Side-chain changes in a nanobody against a nucleotidyl transferase domain

The site on this target, a polymerase nucleotidyl transferase domain-containing protein from Candidatus Uhrbacteria, poses a mixed chemical problem. Hydrophobic helix and strand surfaces lie beside charged and polar groups, so a binder must cover the former without stripping water from the latter uncompensated. All structures are models, and each effect on binding is a computed judgment of the interface, not a measurement.

Target: MDRTTVNLQPIIEEYVGDLSRTIAIDGIFLFGSYARGDVRKDSDVDLIVLSEDFSDMNFIERMILLSRARGKGMLEFPADIIGYTPEEFADIEKDSVIMRQAKKEGRFVWKRNNNGA

Starting nanobody: QVQLVESGGGLVQAGGSLRLSCAASGITSRISFMGWYRQAPGKERELVAGILTGTGVTYYADSVKGRFTISRDNAKNTVYLQMNSLKPEDTAVYYCAAAIDKYNLKRYWGQGTQVTVSS

This is the structural model for those sequences.
């Protein structure tokens, strides 16, 4: 598969479905080379997954959960997937140069619909 | 065989500094995470600092923020923990850890290095 031309949206939607079996997803934020449009053969898909359910989990527990939830589409990609609560993410660029750049270049590719049930 | 080898522990006075190193060898899959845990007698092992190797994103426990810094040698599978402004409550065995294999994130542990901070 030529990853430089792949539409990520169906793959992200599948991943949200897979994750939703375990945690409630508030959003998926794409950053890095895929967000910049600077994708190379060995580029990682860099994702931040937002969930209030992470409040009781430490950093590596989140990483393991997120990695193991990958379905068929996501397994085609080398990916670094980071978990934050929405509250953690809202203020994270104050304390992280890396996350400041990520929030500047990245975008939400999925968000929970807040228009009611 | 994956091996993690820590070095740099020792005895230091409160307010002092130490720098821990951890070198990984025998790696056959991508390392996704490297970090440092610590365990004081009678306590559970706790994650102190970590770094994702792909993005460089770091994590610190609240008890060490502003005092400890994790860094990685980009050319090697080696991480460092710079520990400044050490306190007696930092006394523990410090273990290097790595998560390897992008699907399973199997964790590997070093044998540990003692850090003792005297008042």
């Amino acid at each position: 598969m030529d990853r430089t031309t792949v539409n990520l949206q169906p793959i992200i939607e599948e991943y949200v479905g897979d994750l939703s079996r375990t945690i409630a997803i508030d959003g998926i934020f794409l950053f890095g080379s895929y967000a910049r449009g600077d994708v190379r053969k060995d580029s990682d898909v860099d994702l931040i997954v937002l969930s209030e359910d992470f409040s009781d989990m430490n950093f590596i527990e989140r990483m393991i959960l997120l990695s193991r939830a990958r379905g068929k589409g996501m397994l085609e990609f080398p990916a670094d997937i980071i978990g934050y609560t929405p509250e953690e993410f809202a203020d994270i660029e104050k304390d992280s140069v890396i996350m400041r750049q990520a929030k500047k270049e990245g975008r939400f590719v999925w968000k929970r619909n807040n228009n009611g049930a | 065989q994956v091996q993690l080898v820590e070095s740099g522990g020792g005895l230091v006075q409160a307010g002092g500094s130490l720098r821990l190193s951890c070198a990984a060898s025998g790696i056959t899959s991508r390392i996704s995470f490297m970090g440092w845990y610590r365990q004081a007698p009678g306590k559970e092992r706790e994650l102190v600092a970590g770094i994702l190797t792909g993005t460089g994103v770091t994590y610190y426990a609240d008890s060490v923020k502003g005092r400890f810094t994790i860094s990685r040698d980009n050319a090697k599978n080696t991480v460092y923990l710079q520990m400044n402004s050490l306190k007696p409550e930092d006394t523990a065995v410090y273990y290097c850890a790595a998560a390897i294999d992008k699907y399973n994130l199997k964790r590997y542990w070093g044998q540990g290095t003692q850090v003792t901070v005297s008042s």

Numbering is sequential along each chain, not by an antibody scheme. Each step alters the incumbent, the best design so far, and residues belong to the nanobody unless assigned to the target.

The first step, Gly56Asp, changes a CDR2 glycine that grazes target Ile98. Predicted affinity falls. The model finds no reliable pose, perhaps because a carboxylate is poorly accommodated beside a hydrophobic side chain.

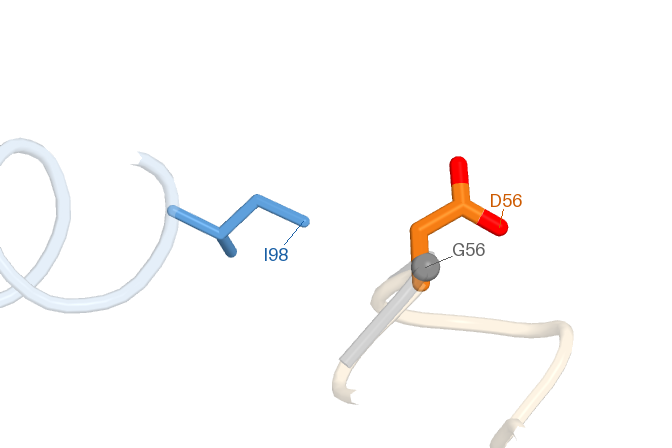
Gly56Asp is overlaid on the earlier pose near target Ile98, with the old side chain gray, the new one orange and target residues blue. In every panel, a dashed line is a polar contact in that particular model; the text goes by what most predictions agree on, which may be fewer bonds.

Gly56Leu places a hydrocarbon at the same position near target Ile98. The predicted ranking is essentially unchanged, and glycine stays. Leucine also only brushes Ile98, suggesting room for bulk but little to gain from it.

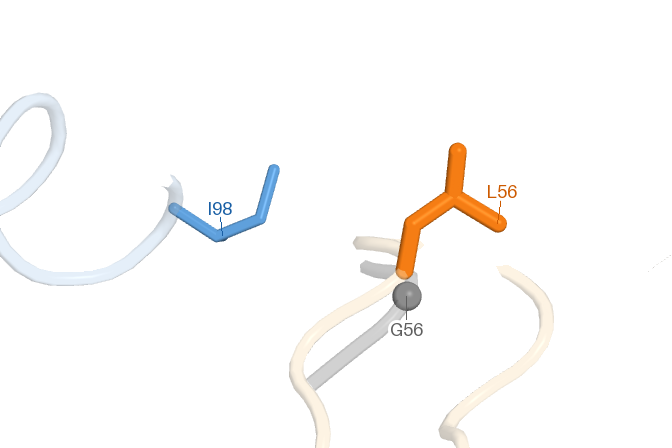
Gly56Leu is shown with target Ile98.

Tyr103Trp enlarges a CDR3 ring that rests against target Leu75. The change is predicted to diminish binding. No dependable pose emerges, and the indole may fit this spot less well.

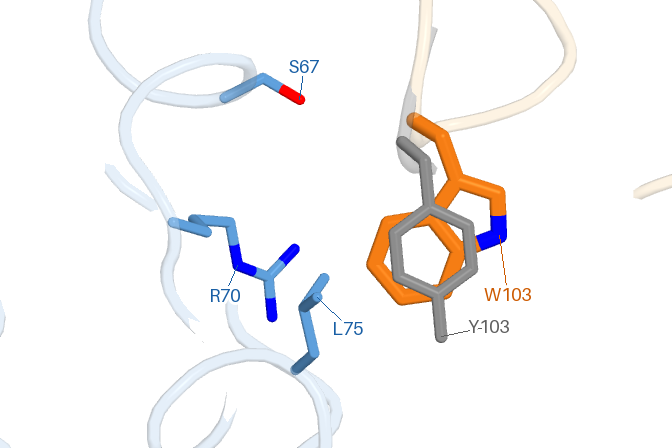
Tyr103Trp is shown with target Ser67, Arg70 and Leu75.

Phe33His + Tyr59Phe alters a CDR1 ring lying on target Phe59, Ile60 and Met63, and a CDR2 ring touching target Phe59. Predicted affinity falls sharply, and the placement becomes uncertain. A polar histidine may suit the hydrophobic helix poorly, although neither change is tested alone.

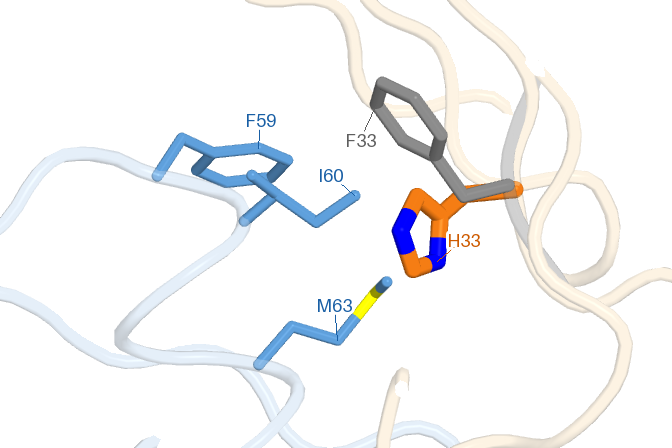
Phe33His is overlaid on the earlier pose beside target Phe59, Ile60 and Met63.

Ser32Arg + Tyr59Glu replaces a CDR1 serine with no stable contact and the tyrosine against target Phe59. The pair ranks higher and becomes the incumbent. In a shifted pose, Arg32 forms a salt bridge with target Asp80, while Glu59 lies against target Asn58 and Phe59 and hydrogen-bonds to the latter's backbone. Framework Leu47 reaches target Asn58, and Tyr103 leaves target Leu75. Either new polar pairing could explain the gain.

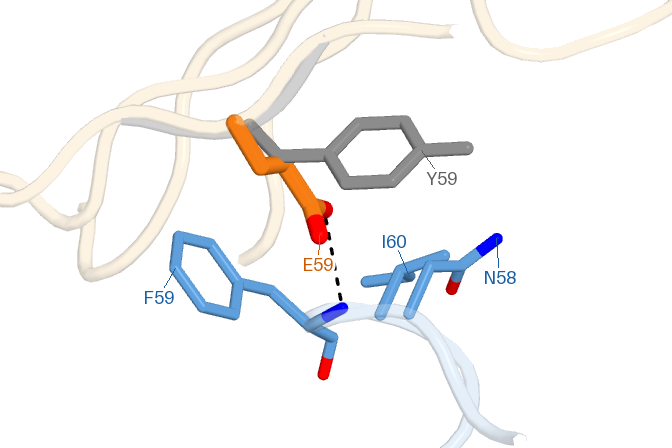
Tyr59Glu is shown with target Asn58, Phe59 and Ile60, with the old binder overlaid on the new pose.

Phe33Lys + Leu52Arg + Ala99Gly + Tyr103Gln changes residues across the CDRs. Phe33 touches target Phe59 and Met63, Leu52 touches target Phe59 and Tyr84, and Ala99 skims target Ile60 and Met63. Tyr103 now covers target Phe77 and Pro78, with a backbone hydrogen bond to target Arg70. The variant ranks far lower, with no credible pose. Placing positive charges on the hydrophobic patch is one plausible cause.

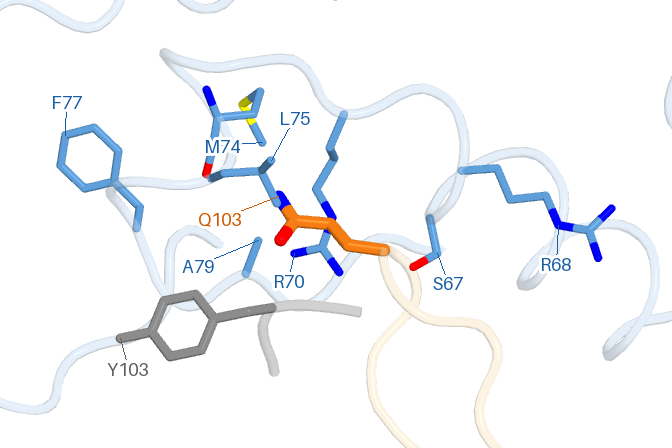
Tyr103Gln is overlaid on the earlier pose among target residues including Arg70, Leu75 and Phe77.

Leu52Tyr + Thr58Ile + Glu59Leu + Leu105Val acts on CDR2 and CDR3. Leu52 meets target Phe59 and Tyr84, Thr58 grazes target Phe59, Glu59 bonds to that residue's backbone, and Leu105 lies on target Met63 and Ile64. Predicted affinity drops steeply. No pose is trustworthy, so the lost hydrogen-bonding carboxylate cannot be separated from the altered side-chain sizes.

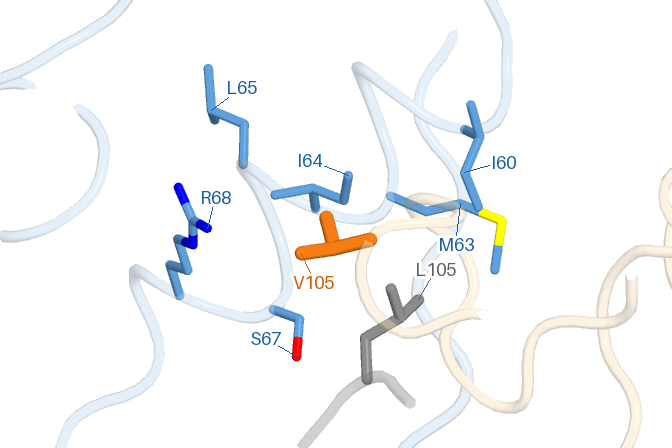
Leu105Val is overlaid on the earlier pose near target residues including Met63, Ile64 and Ser67.

Thr55Val swaps a hydroxyl for a methyl in a CDR2 residue that touches target Met99 and bonds through its backbone to target Ser96. The change is predicted to boost binding greatly and is carried forward. Val55 keeps both interactions and adds target Phe31, Ile82 and Ile98. This hydrophobic pocket probably prefers a nonpolar group of the same shape, which avoids burying a hydroxyl.

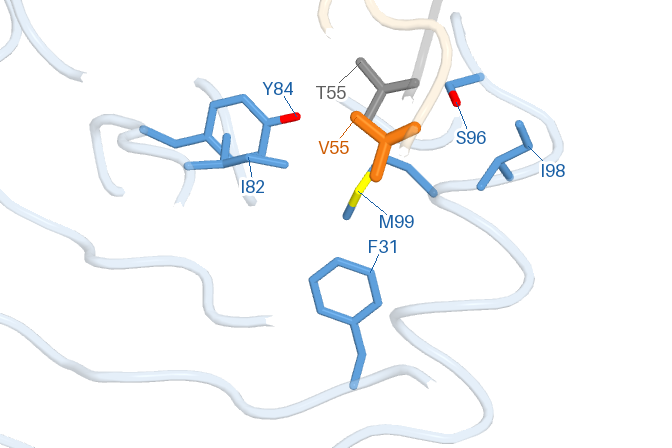
Thr55Val is shown with target Phe31, Ile82, Tyr84, Ser96, Ile98 and Met99.

Arg32Val + Phe33Ile changes neighbors in CDR1. Arg32 now pairs with target Asp44, lies along target Met63 and Asp80 and bonds to the backbone of target Ala79, while Phe33 touches target Ile60. Predicted affinity falls a long way. Ile33 contacts target Ile60 and Met63, but Val32 has no lasting partner, and the shifted pose pulls Val55 from much of its pocket. Loss of the arginine's polar network is a likely contributor.

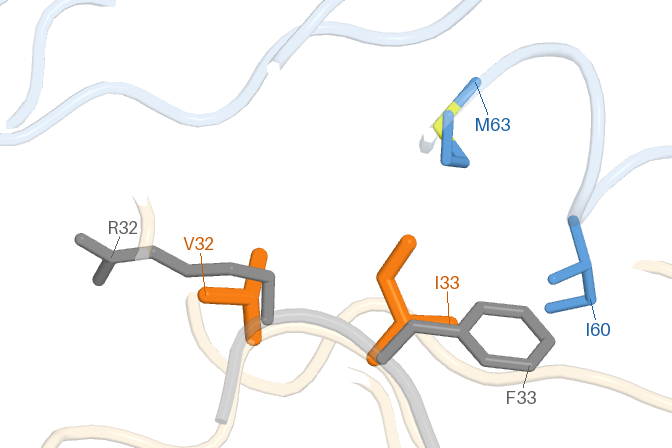
Arg32Val + Phe33Ile is shown with target Ile60 and Met63, with the old binder overlaid on the new pose.

Leu52Trp enlarges a side chain nestled among target Phe59, Met63 and Ile82. It ranks far lower. The model cannot settle on a pose, suggesting that the space fits leucine but not a bulky ring.

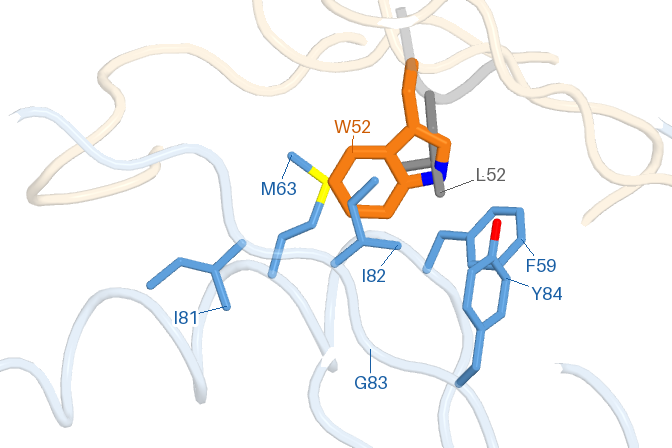
Leu52Trp is shown with target residues including Phe59, Met63, Ile82 and Tyr84.

Leu105Asn changes the CDR3 residue lying on target Met63, Ile64 and Ser67. The change is predicted to diminish binding severely, and no reliable pose remains. Asparagine is similar in size, so its polarity against this largely hydrophobic helix face is the likely problem.

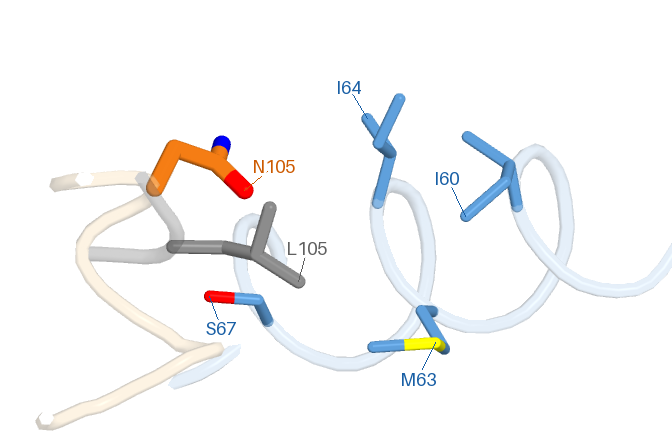
Leu105Asn is shown with target Ile60, Met63, Ile64 and Ser67.

Arg32Phe + Val55Asp + Glu59Tyr + Leu105Pro replaces the partners of target Asp44, the pocket around target Ile98, the target Phe59 backbone and the helix at target Ile64, respectively. Predicted affinity falls heavily. The nanobody docks differently, with Asp55 disengaged, Phe32 on target Phe59, Tyr59 on target Ile60 and Ile64, and Pro105 near target Phe31 and Ile82. Too many anchors probably disappear together to preserve the pose.

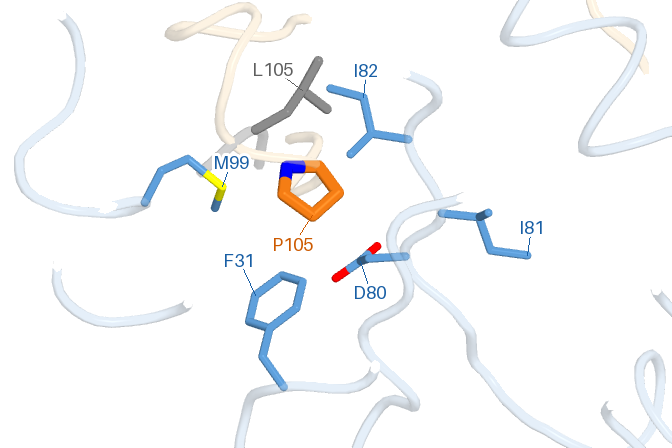
Leu105Pro is shown with target Phe31, Asp80, Ile81, Ile82 and Met99, with the old binder overlaid on the new pose.

Thr28Ile + Ile100Lys + Asn104Lys + Lys106Thr changes peripheral residues, of which only Asn104 even brushes the target, at Ser67 and Arg70. Predicted affinity rises, and the whole set enters the incumbent. Lys104 makes the same glancing contact and the others make no stable one, so the contacts do not explain the gain.

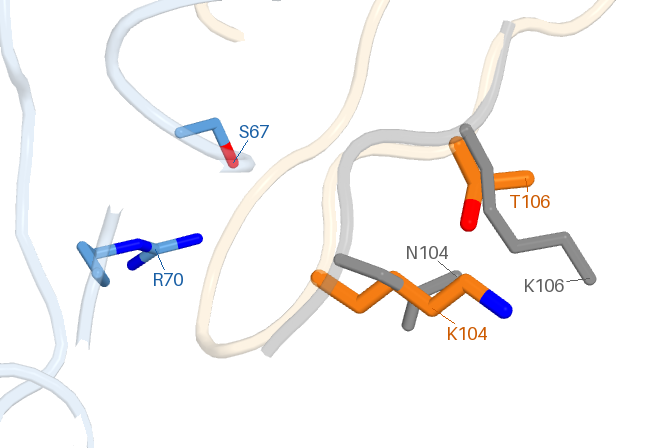
Asn104Lys + Lys106Thr is shown with target Ser67 and Arg70.

Tyr103Glu removes the ring covering target Phe77 and Pro78, at a position whose backbone bonds to target Arg70. The variant ranks lower. Glu103 keeps the backbone bond but loses the packing, and Arg30 loses its links to target Asp42 and Asp44. The ring may help seat the wider interface.

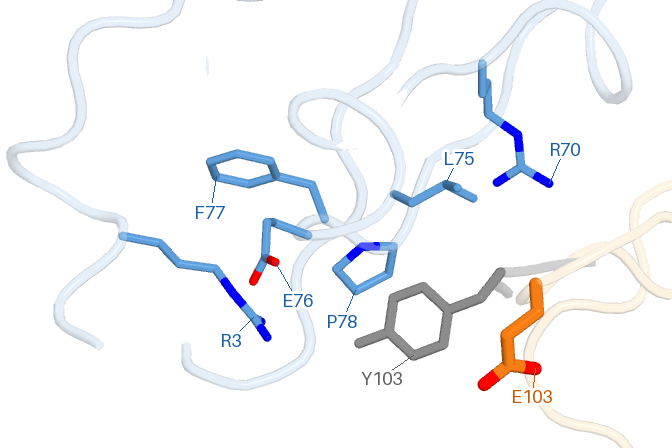
Tyr103Glu is shown with target Arg3, Arg70, Leu75, Glu76, Phe77 and Pro78.

Tyr103Leu puts an aliphatic side chain in place of the same ring on target Phe77 and Pro78. Predicted affinity falls. Again the backbone bond survives and the packing does not. Together with the tryptophan and glutamate results, this suggests that tyrosine's particular shape matters more than hydrophobicity alone.

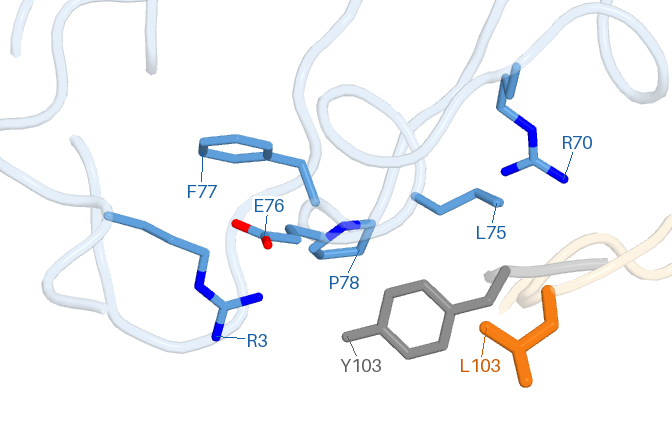
Tyr103Leu is shown with target Arg3, Arg70, Leu75, Glu76, Phe77 and Pro78.

Arg30Gly + Asp101Glu alters a CDR1 arginine engaging target Asp42, Asp44 and Pro78, and a CDR3 aspartate bonded to target Ser67 and Arg70. The pair is predicted to diminish binding. Glu101 retains the hydrogen bond and salt bridge, whereas Gly30 loses contact, making the missing arginine the likelier, though unproven, cause.

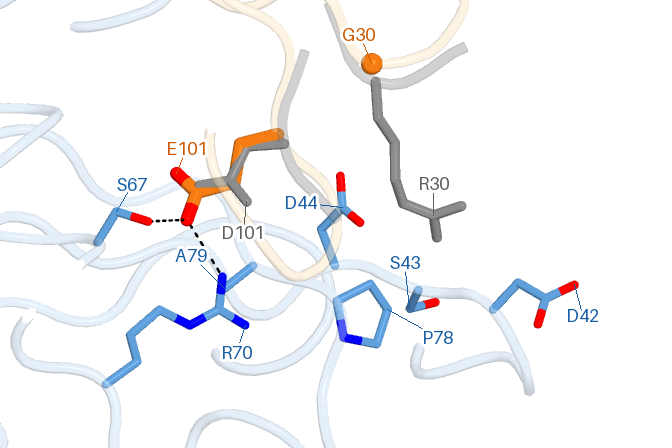
Arg30Gly + Asp101Glu is shown with target residues including Asp42, Asp44, Ser67, Arg70 and Pro78.

Val57Leu + Tyr103Phe + Leu105Arg + Arg107Trp changes Val57 against target Phe59 and Ile92, Tyr103 against target Phe77 and Pro78, and Leu105 and Arg107, which both touch target Ile64. The design ranks far lower and has no dependable pose. A charge at position 105 is suspect given the asparagine result, but the other changes may contribute.

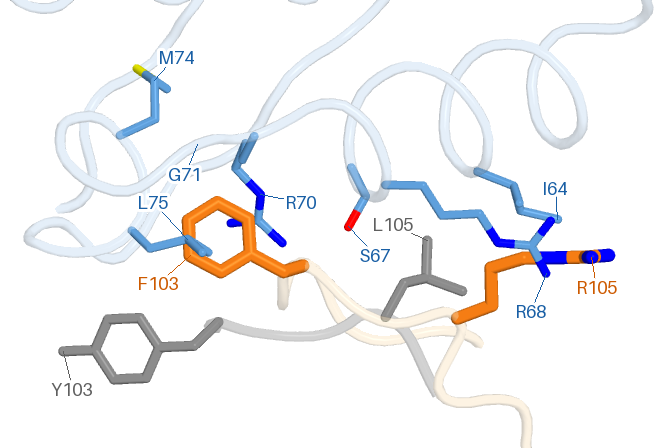
Tyr103Phe + Leu105Arg is overlaid on the earlier pose near target residues including Ile64, Ser67, Arg70 and Leu75.

Lys102Pro changes a CDR3 residue that touches target Pro78 and bonds through its backbone to target Arg70. Predicted affinity falls sharply, with the pose left unresolved. Proline lacks an amide hydrogen and restricts the backbone, either of which could disturb this loop.

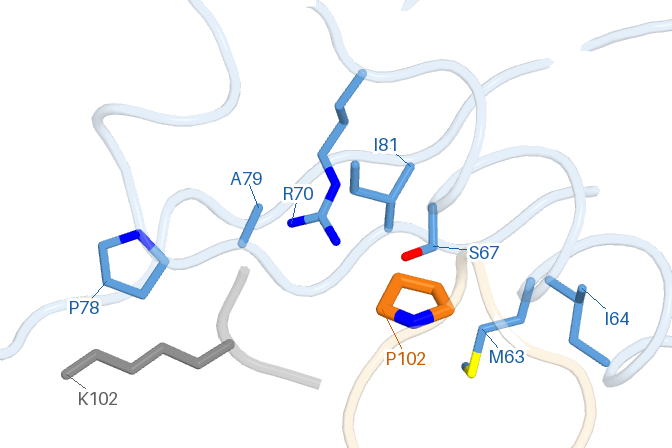
Lys102Pro is overlaid on the earlier pose near target residues including Ser67, Arg70, Pro78 and Ala79.

The best design overall carries Thr28Ile + Ser32Arg + Thr55Val + Tyr59Glu + Ile100Lys + Asn104Lys + Lys106Thr. It ranks far above the start, with a confidently modelled interface.

Final nanobody: QVQLVESGGGLVQAGGSLRLSCAASGIISRIRFMGWYRQAPGKERELVAGILTGVGVTEYADSVKGRFTISRDNAKNTVYLQMNSLKPEDTAVYYCAAAKDKYKLTRYWGQGTQVTVSS

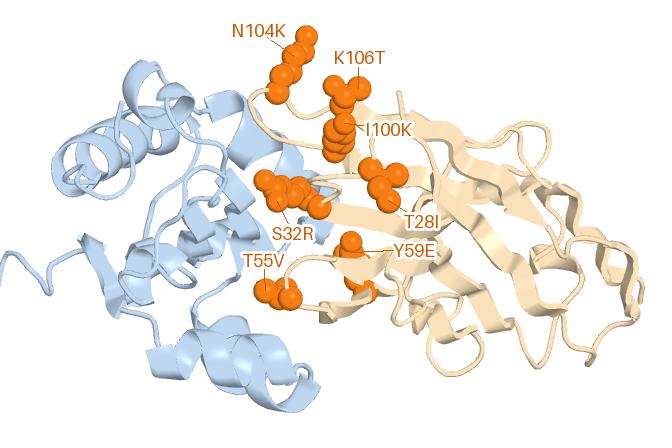
The final complex is shown with the target pale blue, the binder pale orange and side chains that differ from the start as orange spheres.

The predictions favor a closely fitted hydrophobic center: valine at nanobody position 55 among target Phe31, Ile82, Ile98 and Met99, leucine at 52 against target Phe59 and Ile82, and leucine at 105 on target Met63 and Ile64. Tyrosine at 103 suits target Phe77 and Pro78 better than the alternatives tried there. Around this center, the favored design places Arg30 and Arg32 by target Asp44 and Asp80, Glu59 at the backbone of target Phe59 and Ile60, and Asp101 against target Arg70, with Phe33 on target Ile60. Support for these latter positions comes only from modelled contacts and combined changes. The predictions argue against tryptophan at 52 or 103, a polar side chain at 105, aspartate at 56 and proline at 102.